Researcher: The target is the predicted transcriptional regulator YdeE from Treponema, which contains an AraC-type DNA-binding domain; this may be just one domain of the protein.

Target sequence: MNYEIVEMEERTFAGVSAVTKNDSPDMQSVIGGLWQKLYSGVAQSMKNRVNRKSVGLYCDYAQDMSYTVLAGCQISSEGIAEAEKDGLTVKKIPAGRYAKFTVKGEIPKAVAESWDQIWNTPLERTFTGDYEEYQEDCATGNGTIFIYLAVK

Starting minibinder: GKKKRAFIPLPSIMPVAQMMDDEETFKKFLKNVRKFLEEQGLSEKDIEKILKMAEEIFEKNNQ

Structure prediction before any mutation:
């Protein structure tokens, strides 16, 4: 799958999170529950958002194949204290190089097909933080998602 | 045949359900999601659970 390398500054995300594994039988339920919680009023109350785009963040990858998933949005660094006071999880991903994939099409099919291709794409991943960012055109069920994977 | 664990992009389903404000568009979206999940081989029980999550998100956003 085609991608572009982008240089990014440190980015900060706030939201609701859980630890899960891809081979866990309840992974889909855990992830879905995060999104339900986010949209139960948490997203509407967030103040320091950089934009209105939802983000799925994957980080804290461990040797046992567990990781943190966060459902949330990008916030300014000035917003960290308020987000923590409001009980949100805050995660930072480092400045550096990222492989940016542009996914376009019918959701969820286009996203699933793109991930299948991405997993077969040779990348020197650092596993320091990766995320999906849902663009505003997704409101029709057919739209654009950016997938950022941290690379060397 | 090959047995593969299906990747189910729940993150993409739920943010999209949140963005929708038109019931006809949402019903069409759920129909497409159901078809996709059936093609991935999920059980009817798991499919219904996912669709219910999306329905609850849509309803709450439009209340």

Modeller: All structures and binding effects here are computed, so they are plausible estimates rather than measurements.

Researcher: Binder S12, in the first helix, touches target V111 and Y134 and makes a backbone hydrogen bond to Y134. With S12I, is the complex more or less stable?

Modeller: Less stable, the prediction says, and no reliable pose emerges. A branched isoleucine may be too bulky for this spot. The starting design remains the incumbent.

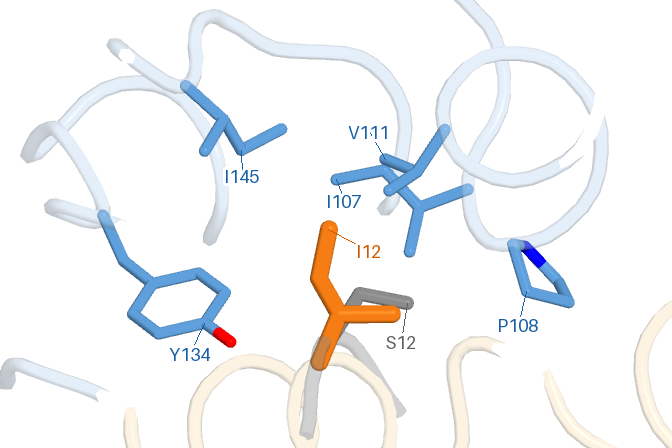
S12I near target V111 and Y134, with the old side chain gray, the new one orange and target residues blue. The close-ups each come from a single predicted structure, whose polar contacts are dashed; a bond that most other predictions lack is treated as absent in the text.

Researcher: Next come R5V, L10H, N32S and I57L. R5 grazes target N22, L10 lies against Q28, N32 hydrogen-bonds to E106, and I57 touches Q36 and Y39. Does binding improve on the incumbent?

Modeller: No, predicted binding declines. The binder's placement is uncertain, so contacts cannot show which substitution is responsible.

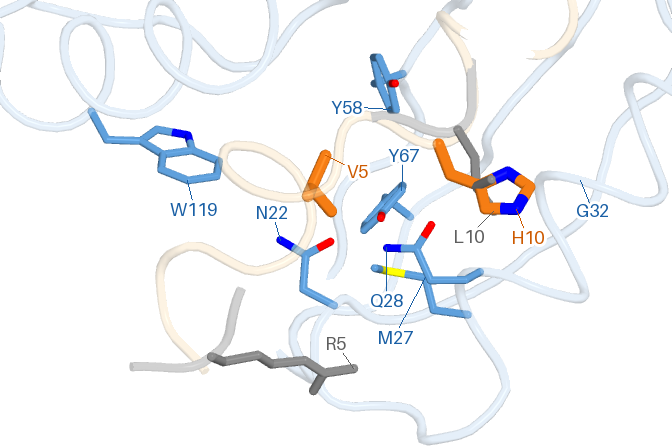
R5V and L10H, laid onto the earlier pose, near target N22 and Q28.

Researcher: In the binder's second helix, F36 rests on target P108, K109 and A112; in the third, E56 hydrogen-bonds to Q36. Is complex formation favoured or disfavoured by F36D with E56T?

Modeller: Disfavoured in the prediction, with no dependable pose. Putting a charge on a largely nonpolar patch is a plausible cost, though E56T may contribute.

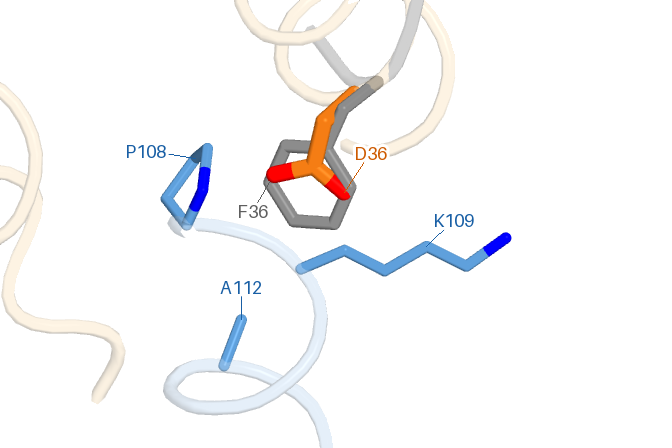
F36D beside target P108, K109 and A112.

Researcher: Binder M14 leans on target W35, and K60 on S40. Is binding gained or reduced with M14K and K60E?

Modeller: Greatly reduced, as modelled, and the pose is unresolved. Lysine may be a poor substitute for methionine's greasy contact with tryptophan, but the charge reversal at 60 could also matter.

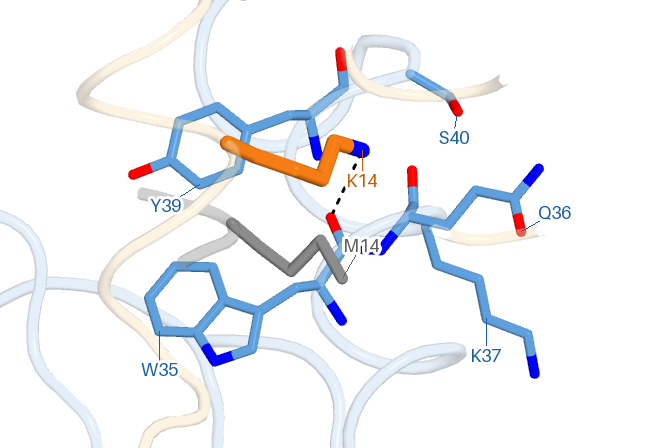
M14K near target W35, Q36 and Y39.

Researcher: Binder R5 only brushes target N22, while M19 lies across Y134, C138 and A139. Do R5T and M19I reduce affinity?

Modeller: Yes, predicted affinity decreases, and no trustworthy pose remains. Isoleucine may lack methionine's reach, although it is not tested alone.

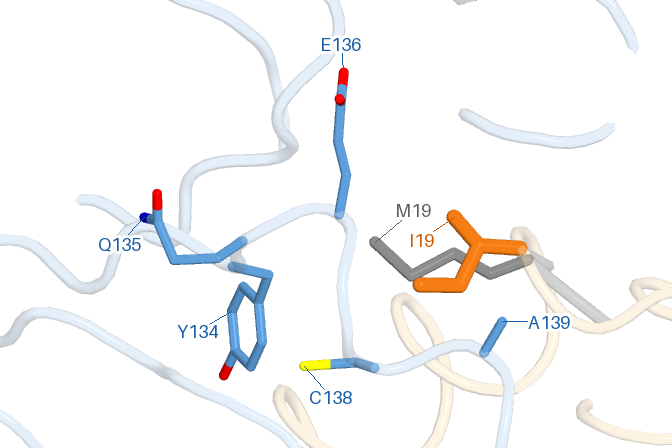
M19I near target Y134, C138 and A139.

Researcher: Binder Q18 touches target Y39. What happens to binding with Q18M?

Modeller: Predicted binding stays about level, so the incumbent stands. Methionine keeps Y39 and adds W35, while binder K60 loses S40. Extra nonpolar contact here apparently buys little.

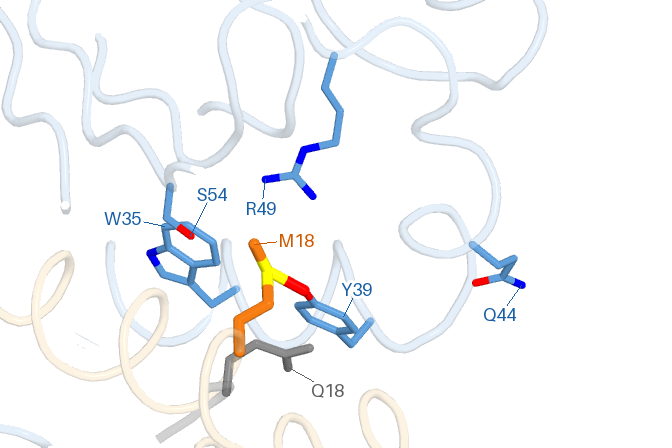
Q18M beside target W35 and Y39.

Researcher: Take S12A and Q18N, where the serine meets target V111 and Y134 and the glutamine meets Y39. Is the complex more or less stable?

Modeller: Far more stable by prediction, and this candidate becomes the incumbent. N18 still touches Y39, while A12 only skims I107 and Y134, so the contacts don't explain the gain. Alanine may help by favouring the helix and removing a hydroxyl from tight surroundings, but the substitutions arrive together.

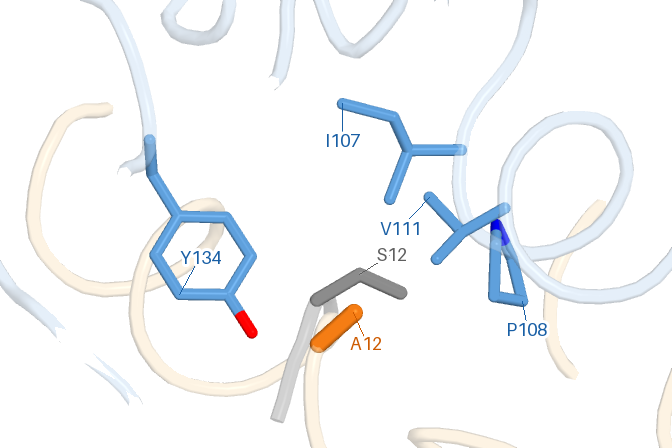
S12A near target I107, V111 and Y134.

Researcher: Binder M53, in the third helix, sits against target G32 and Q36. Does M53L improve binding over the incumbent?

Modeller: No, computed binding declines. Leucine touches the same residues, leaving the cause unclear. Flexible, unbranched methionine may lie better on the flat surface that a glycine leaves.

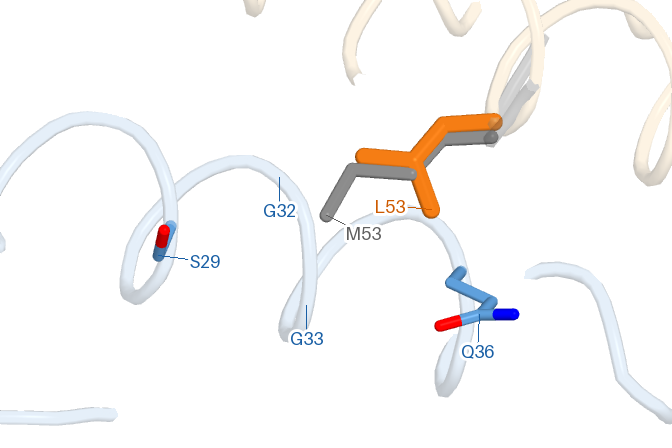
M53L against target G32 and Q36.

Researcher: Consider A6G, P11S, N18P and N32R. A6 grazes target Y58 and W119, P11 rests on I31 and W35, N18 touches Y39, and N32 hydrogen-bonds to E106. Is complex formation favoured?

Modeller: It is predicted to be disfavoured. Yet S11 hydrogen-bonds to target Y58 and, through its backbone, Y134, while R32 forms a salt bridge with E106. Proline late in the first helix may disrupt it enough to outweigh these, though no substitution is isolated.

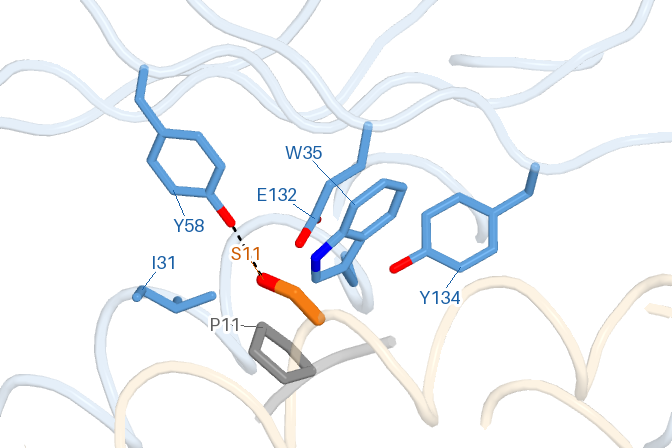
P11S among target I31, W35, Y58 and Y134.

Researcher: Binder P15, in the middle of the first helix, touches target W35 and Y134. Is binding gained or reduced with P15V?

Modeller: Gained, by a large predicted margin, making this the incumbent. Valine keeps both contacts and adds Y39. It probably fills this aromatic hollow better, and it restores the backbone NH that proline lacks.

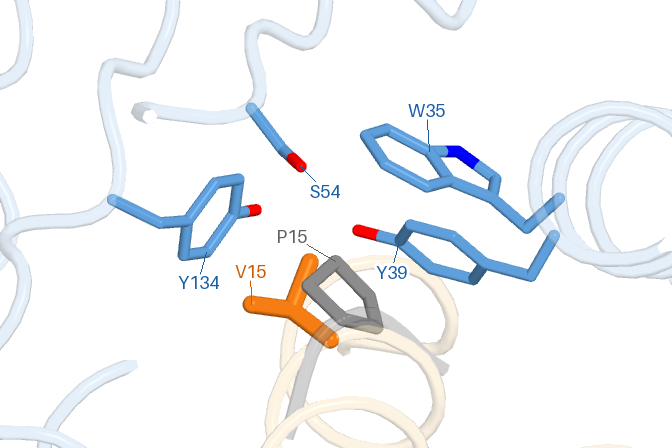
P15V among target W35, Y39 and Y134.

Researcher: Now A12F, I13V, I57L and N61M. A12 touches target Y134, I13 meets P108, I57 meets Q36 and Y39, and N61 has no stable partner. Do they reduce affinity?

Modeller: Yes, modelled affinity falls sharply. F12 reaches target I107, V111, E132, Y134 and I145, but V13 loses P108, L57 loses Q36, and binder P9 leaves V111 and A112. The big ring may wedge the binder out of position, consistent with S12I, though the other substitutions could share the blame.

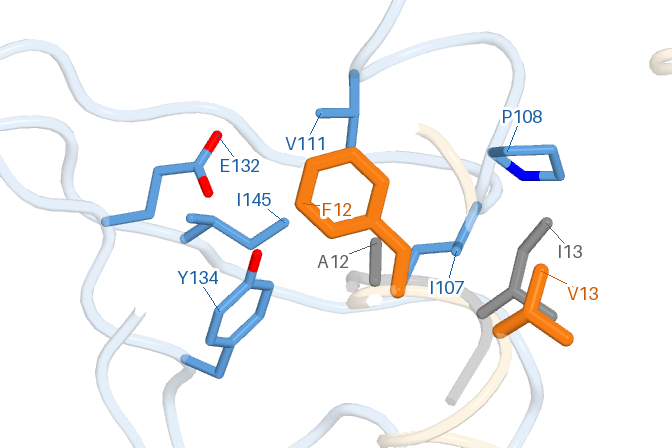
A12F and I13V near target I107, P108, V111 and Y134.

Researcher: Binder I8 brushes target Q28, M20 covers A139 and T140, N32 hydrogen-bonds to E106, and F36 spans P108, K109 and A112. What happens with I8L, M20R, N32Q and F36L?

Modeller: Predicted binding decreases steeply. L8 settles on Q28 and Q32 keeps the hydrogen bond, but R20 makes only glancing contact and L36 loses K109. Thinner nonpolar packing at those two sites is a possible cause.

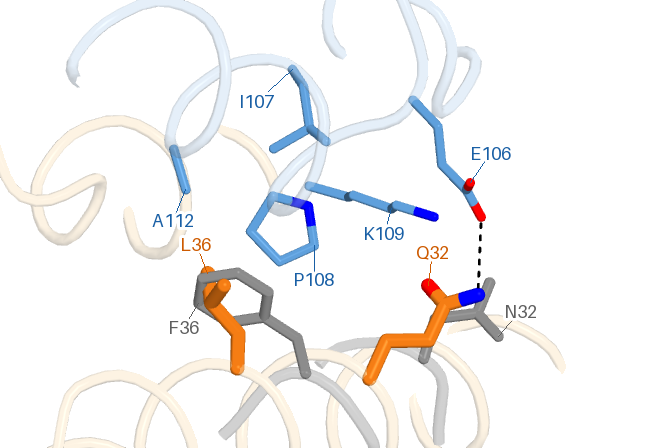
F36L and N32Q near target E106, P108, K109 and A112.

Researcher: Binder R5 hydrogen-bonds to target N22's backbone, V15 touches W35, Y39 and Y134, E56 hydrogen-bonds to Q36, and N61 is free. With R5N, V15A, E56D and N61D, is the complex more or less stable?

Modeller: Less stable, as computed. A15 retains only Y134, and both hydrogen bonds go. Alanine probably underfills the hollow, and aspartate may be too short for Q36; their shares cannot be separated.

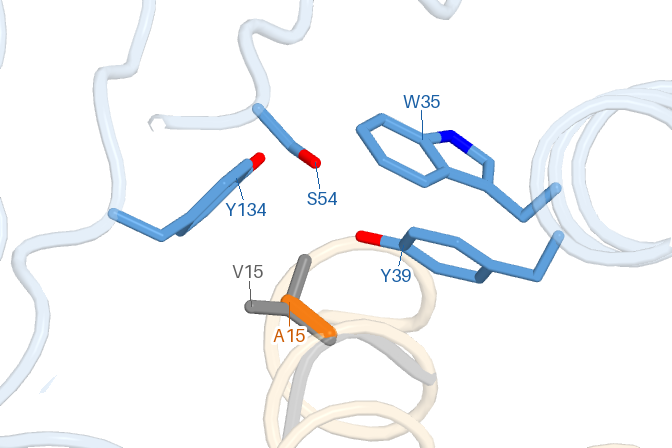
V15A near target W35, Y39 and Y134.

Researcher: Binder N18 touches target Y39, and M19 meets E136, C138 and A139. Do N18D and M19W improve on the incumbent?

Modeller: No, predicted binding is on a par, and neither is kept. D18 stays on Y39 and W19 spreads onto K53, S54, Y134 and Q135, while binder M20 and F29 each lose a partner. There seems to be room for bulk at 19, without clear reward.

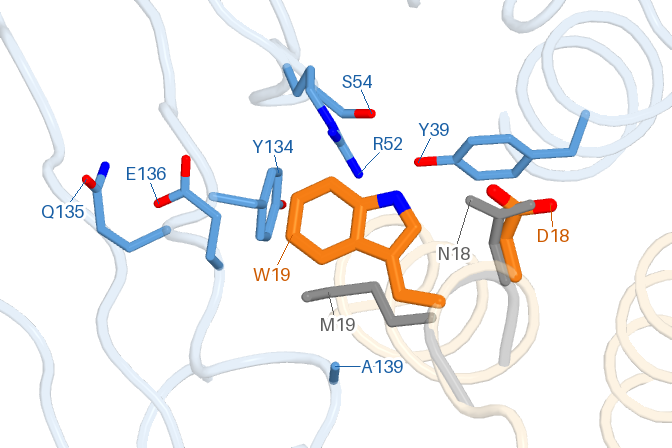
M19W and N18D near target Y39, S54, Y134 and E136.

Researcher: Take G1N, L10V, P11S and K49M. G1 has no lasting contact, L10 touches target Q28, P11 meets I31, W35 and Y134, and K49 hydrogen-bonds to S29. Is complex formation favoured or disfavoured?

Modeller: Favoured in the prediction, and all four enter the incumbent. V10 adds target I31, S11 hydrogen-bonds to W35, and M49 lies on Q28 and S29; N1 stays free. Binder M14 and I50 also gain G32 and Q28, respectively. Closer seating on this target helix may explain it, but P11S also appeared in a losing candidate, and credit stays with the group.

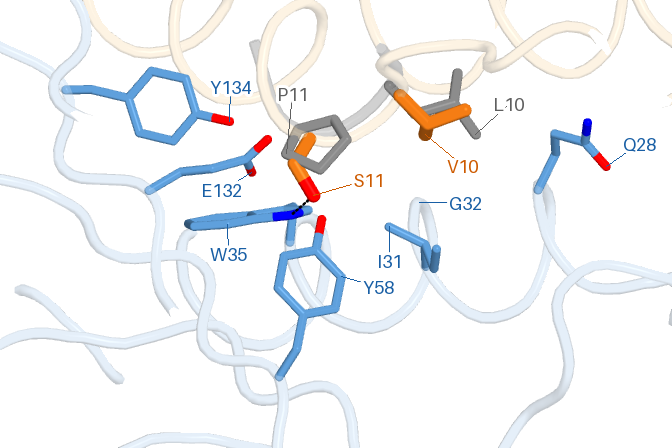
P11S and L10V near target Q28, I31 and W35.

Researcher: Binder S11 hydrogen-bonds to target W35, V33 touches P108, I57 meets W35, Q36 and Y39, and K60 meets S40. Is binding gained or reduced with S11E, V33I, I57L and K60E?

Modeller: Reduced, according to the prediction. E11 trades its W35 hydrogen bond for one to Y58 and lies near target E132, where like charges may repel. I33 keeps P108 and E60 hydrogen-bonds to S40, but L57 loses W35, another possible cost.

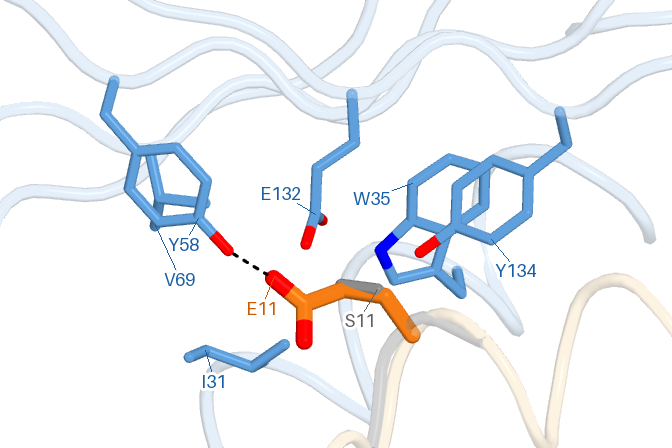
S11E near target W35, Y58 and E132.

Researcher: Binder V15 now touches target W35, S54 and Y134, and N18 touches Y39. Do V15P and N18Q reduce affinity?

Modeller: Yes, affinity is expected to decrease. Both keep their partners, but binder A12 loses its backbone hydrogen bond to Y134, and P9 slips off V111 and A112. Proline may be distorting the helix.

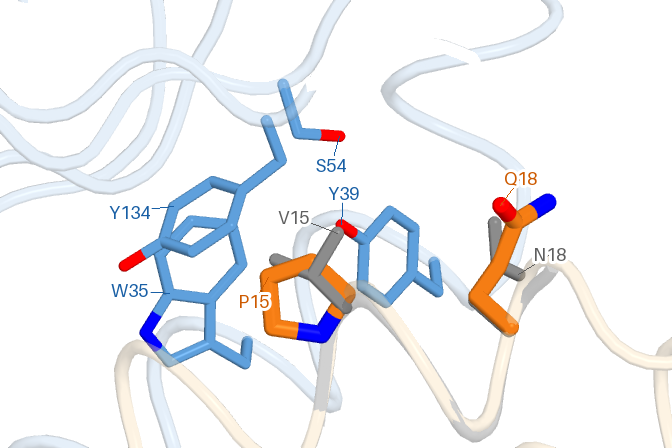
V15P and N18Q near target W35, Y39, S54 and Y134.

Researcher: What happens with N18Q alone, replacing the asparagine that touches target Y39?

Modeller: Predicted binding stays about the same, and the incumbent is unchanged. Glutamine touches Y39 too. This points to V15P as the cause of the preceding loss and suggests, in a different background, that S12A drove the gain it shared with Q18N.

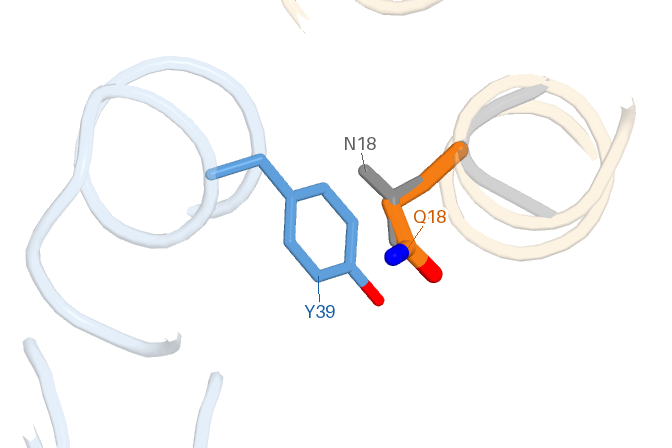
N18Q beside target Y39.

Researcher: Binder R5, in the opening loop, now has no consistent partner. With R5F, is the complex more or less stable?

Modeller: About equally stable in the prediction, so it is not adopted. F5 lies on target A112, E113 and D116, and binder K3 forms a salt bridge with D116. Pinning down a loose loop may cost as much as those contacts return.

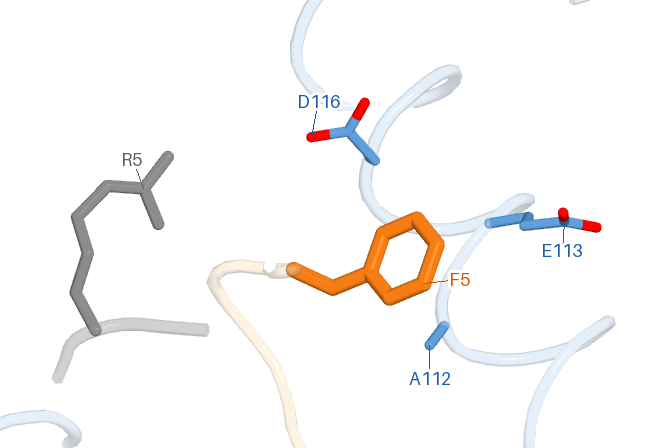
R5F near target A112, E113 and D116, with the old binder laid onto the new pose.

Researcher: Which design comes out best overall?

Modeller: The incumbent carrying G1N, L10V, P11S, S12A, P15V, Q18N and K49M. It is predicted to bind far better than the start, with a confidently modelled interface.

Its sequence: NKKKRAFIPVSAIMVVANMMDDEETFKKFLKNVRKFLEEQGLSEKDIEMILKMAEEIFEKNNQ

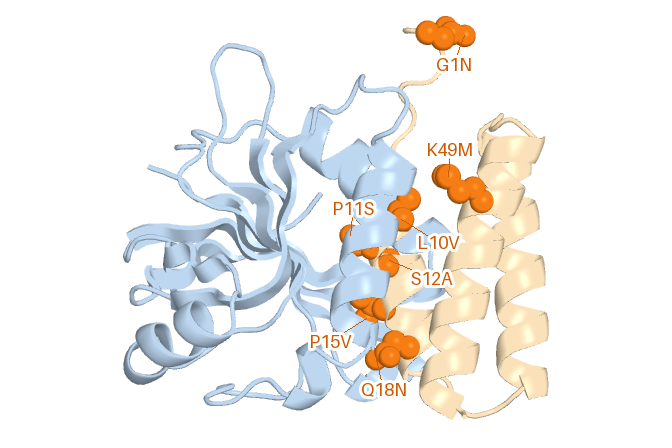
The whole final complex, with the target pale blue, the binder pale orange and side chains that differ from the start as orange spheres.

Researcher: What does this target want from a binder?

Modeller: The predictions favour a well-fitted first helix against target W35 and Y134. The best support is for valine at binder position 15, with a small residue, preferably alanine, at 12. Methionine also beats leucine at 53, over target G32.

Evidence from grouped substitutions favours V10, S11 and M49 along target Q28 to W35. It also supports keeping nonpolar I13 and F36 on P108, M14 on W35, M19 and M20 around A139, and I57 by Y39, with E56 long enough to hydrogen-bond to Q36. Position 18 tolerates several side chains, and an aromatic at 5 adds little.

The predictions argue against bulk at 12 and proline at 15 and, less firmly, against proline at 18, charges at 14, 20 or 36, and glutamate at 11 near target E132. Fit appears to matter more than added contacts.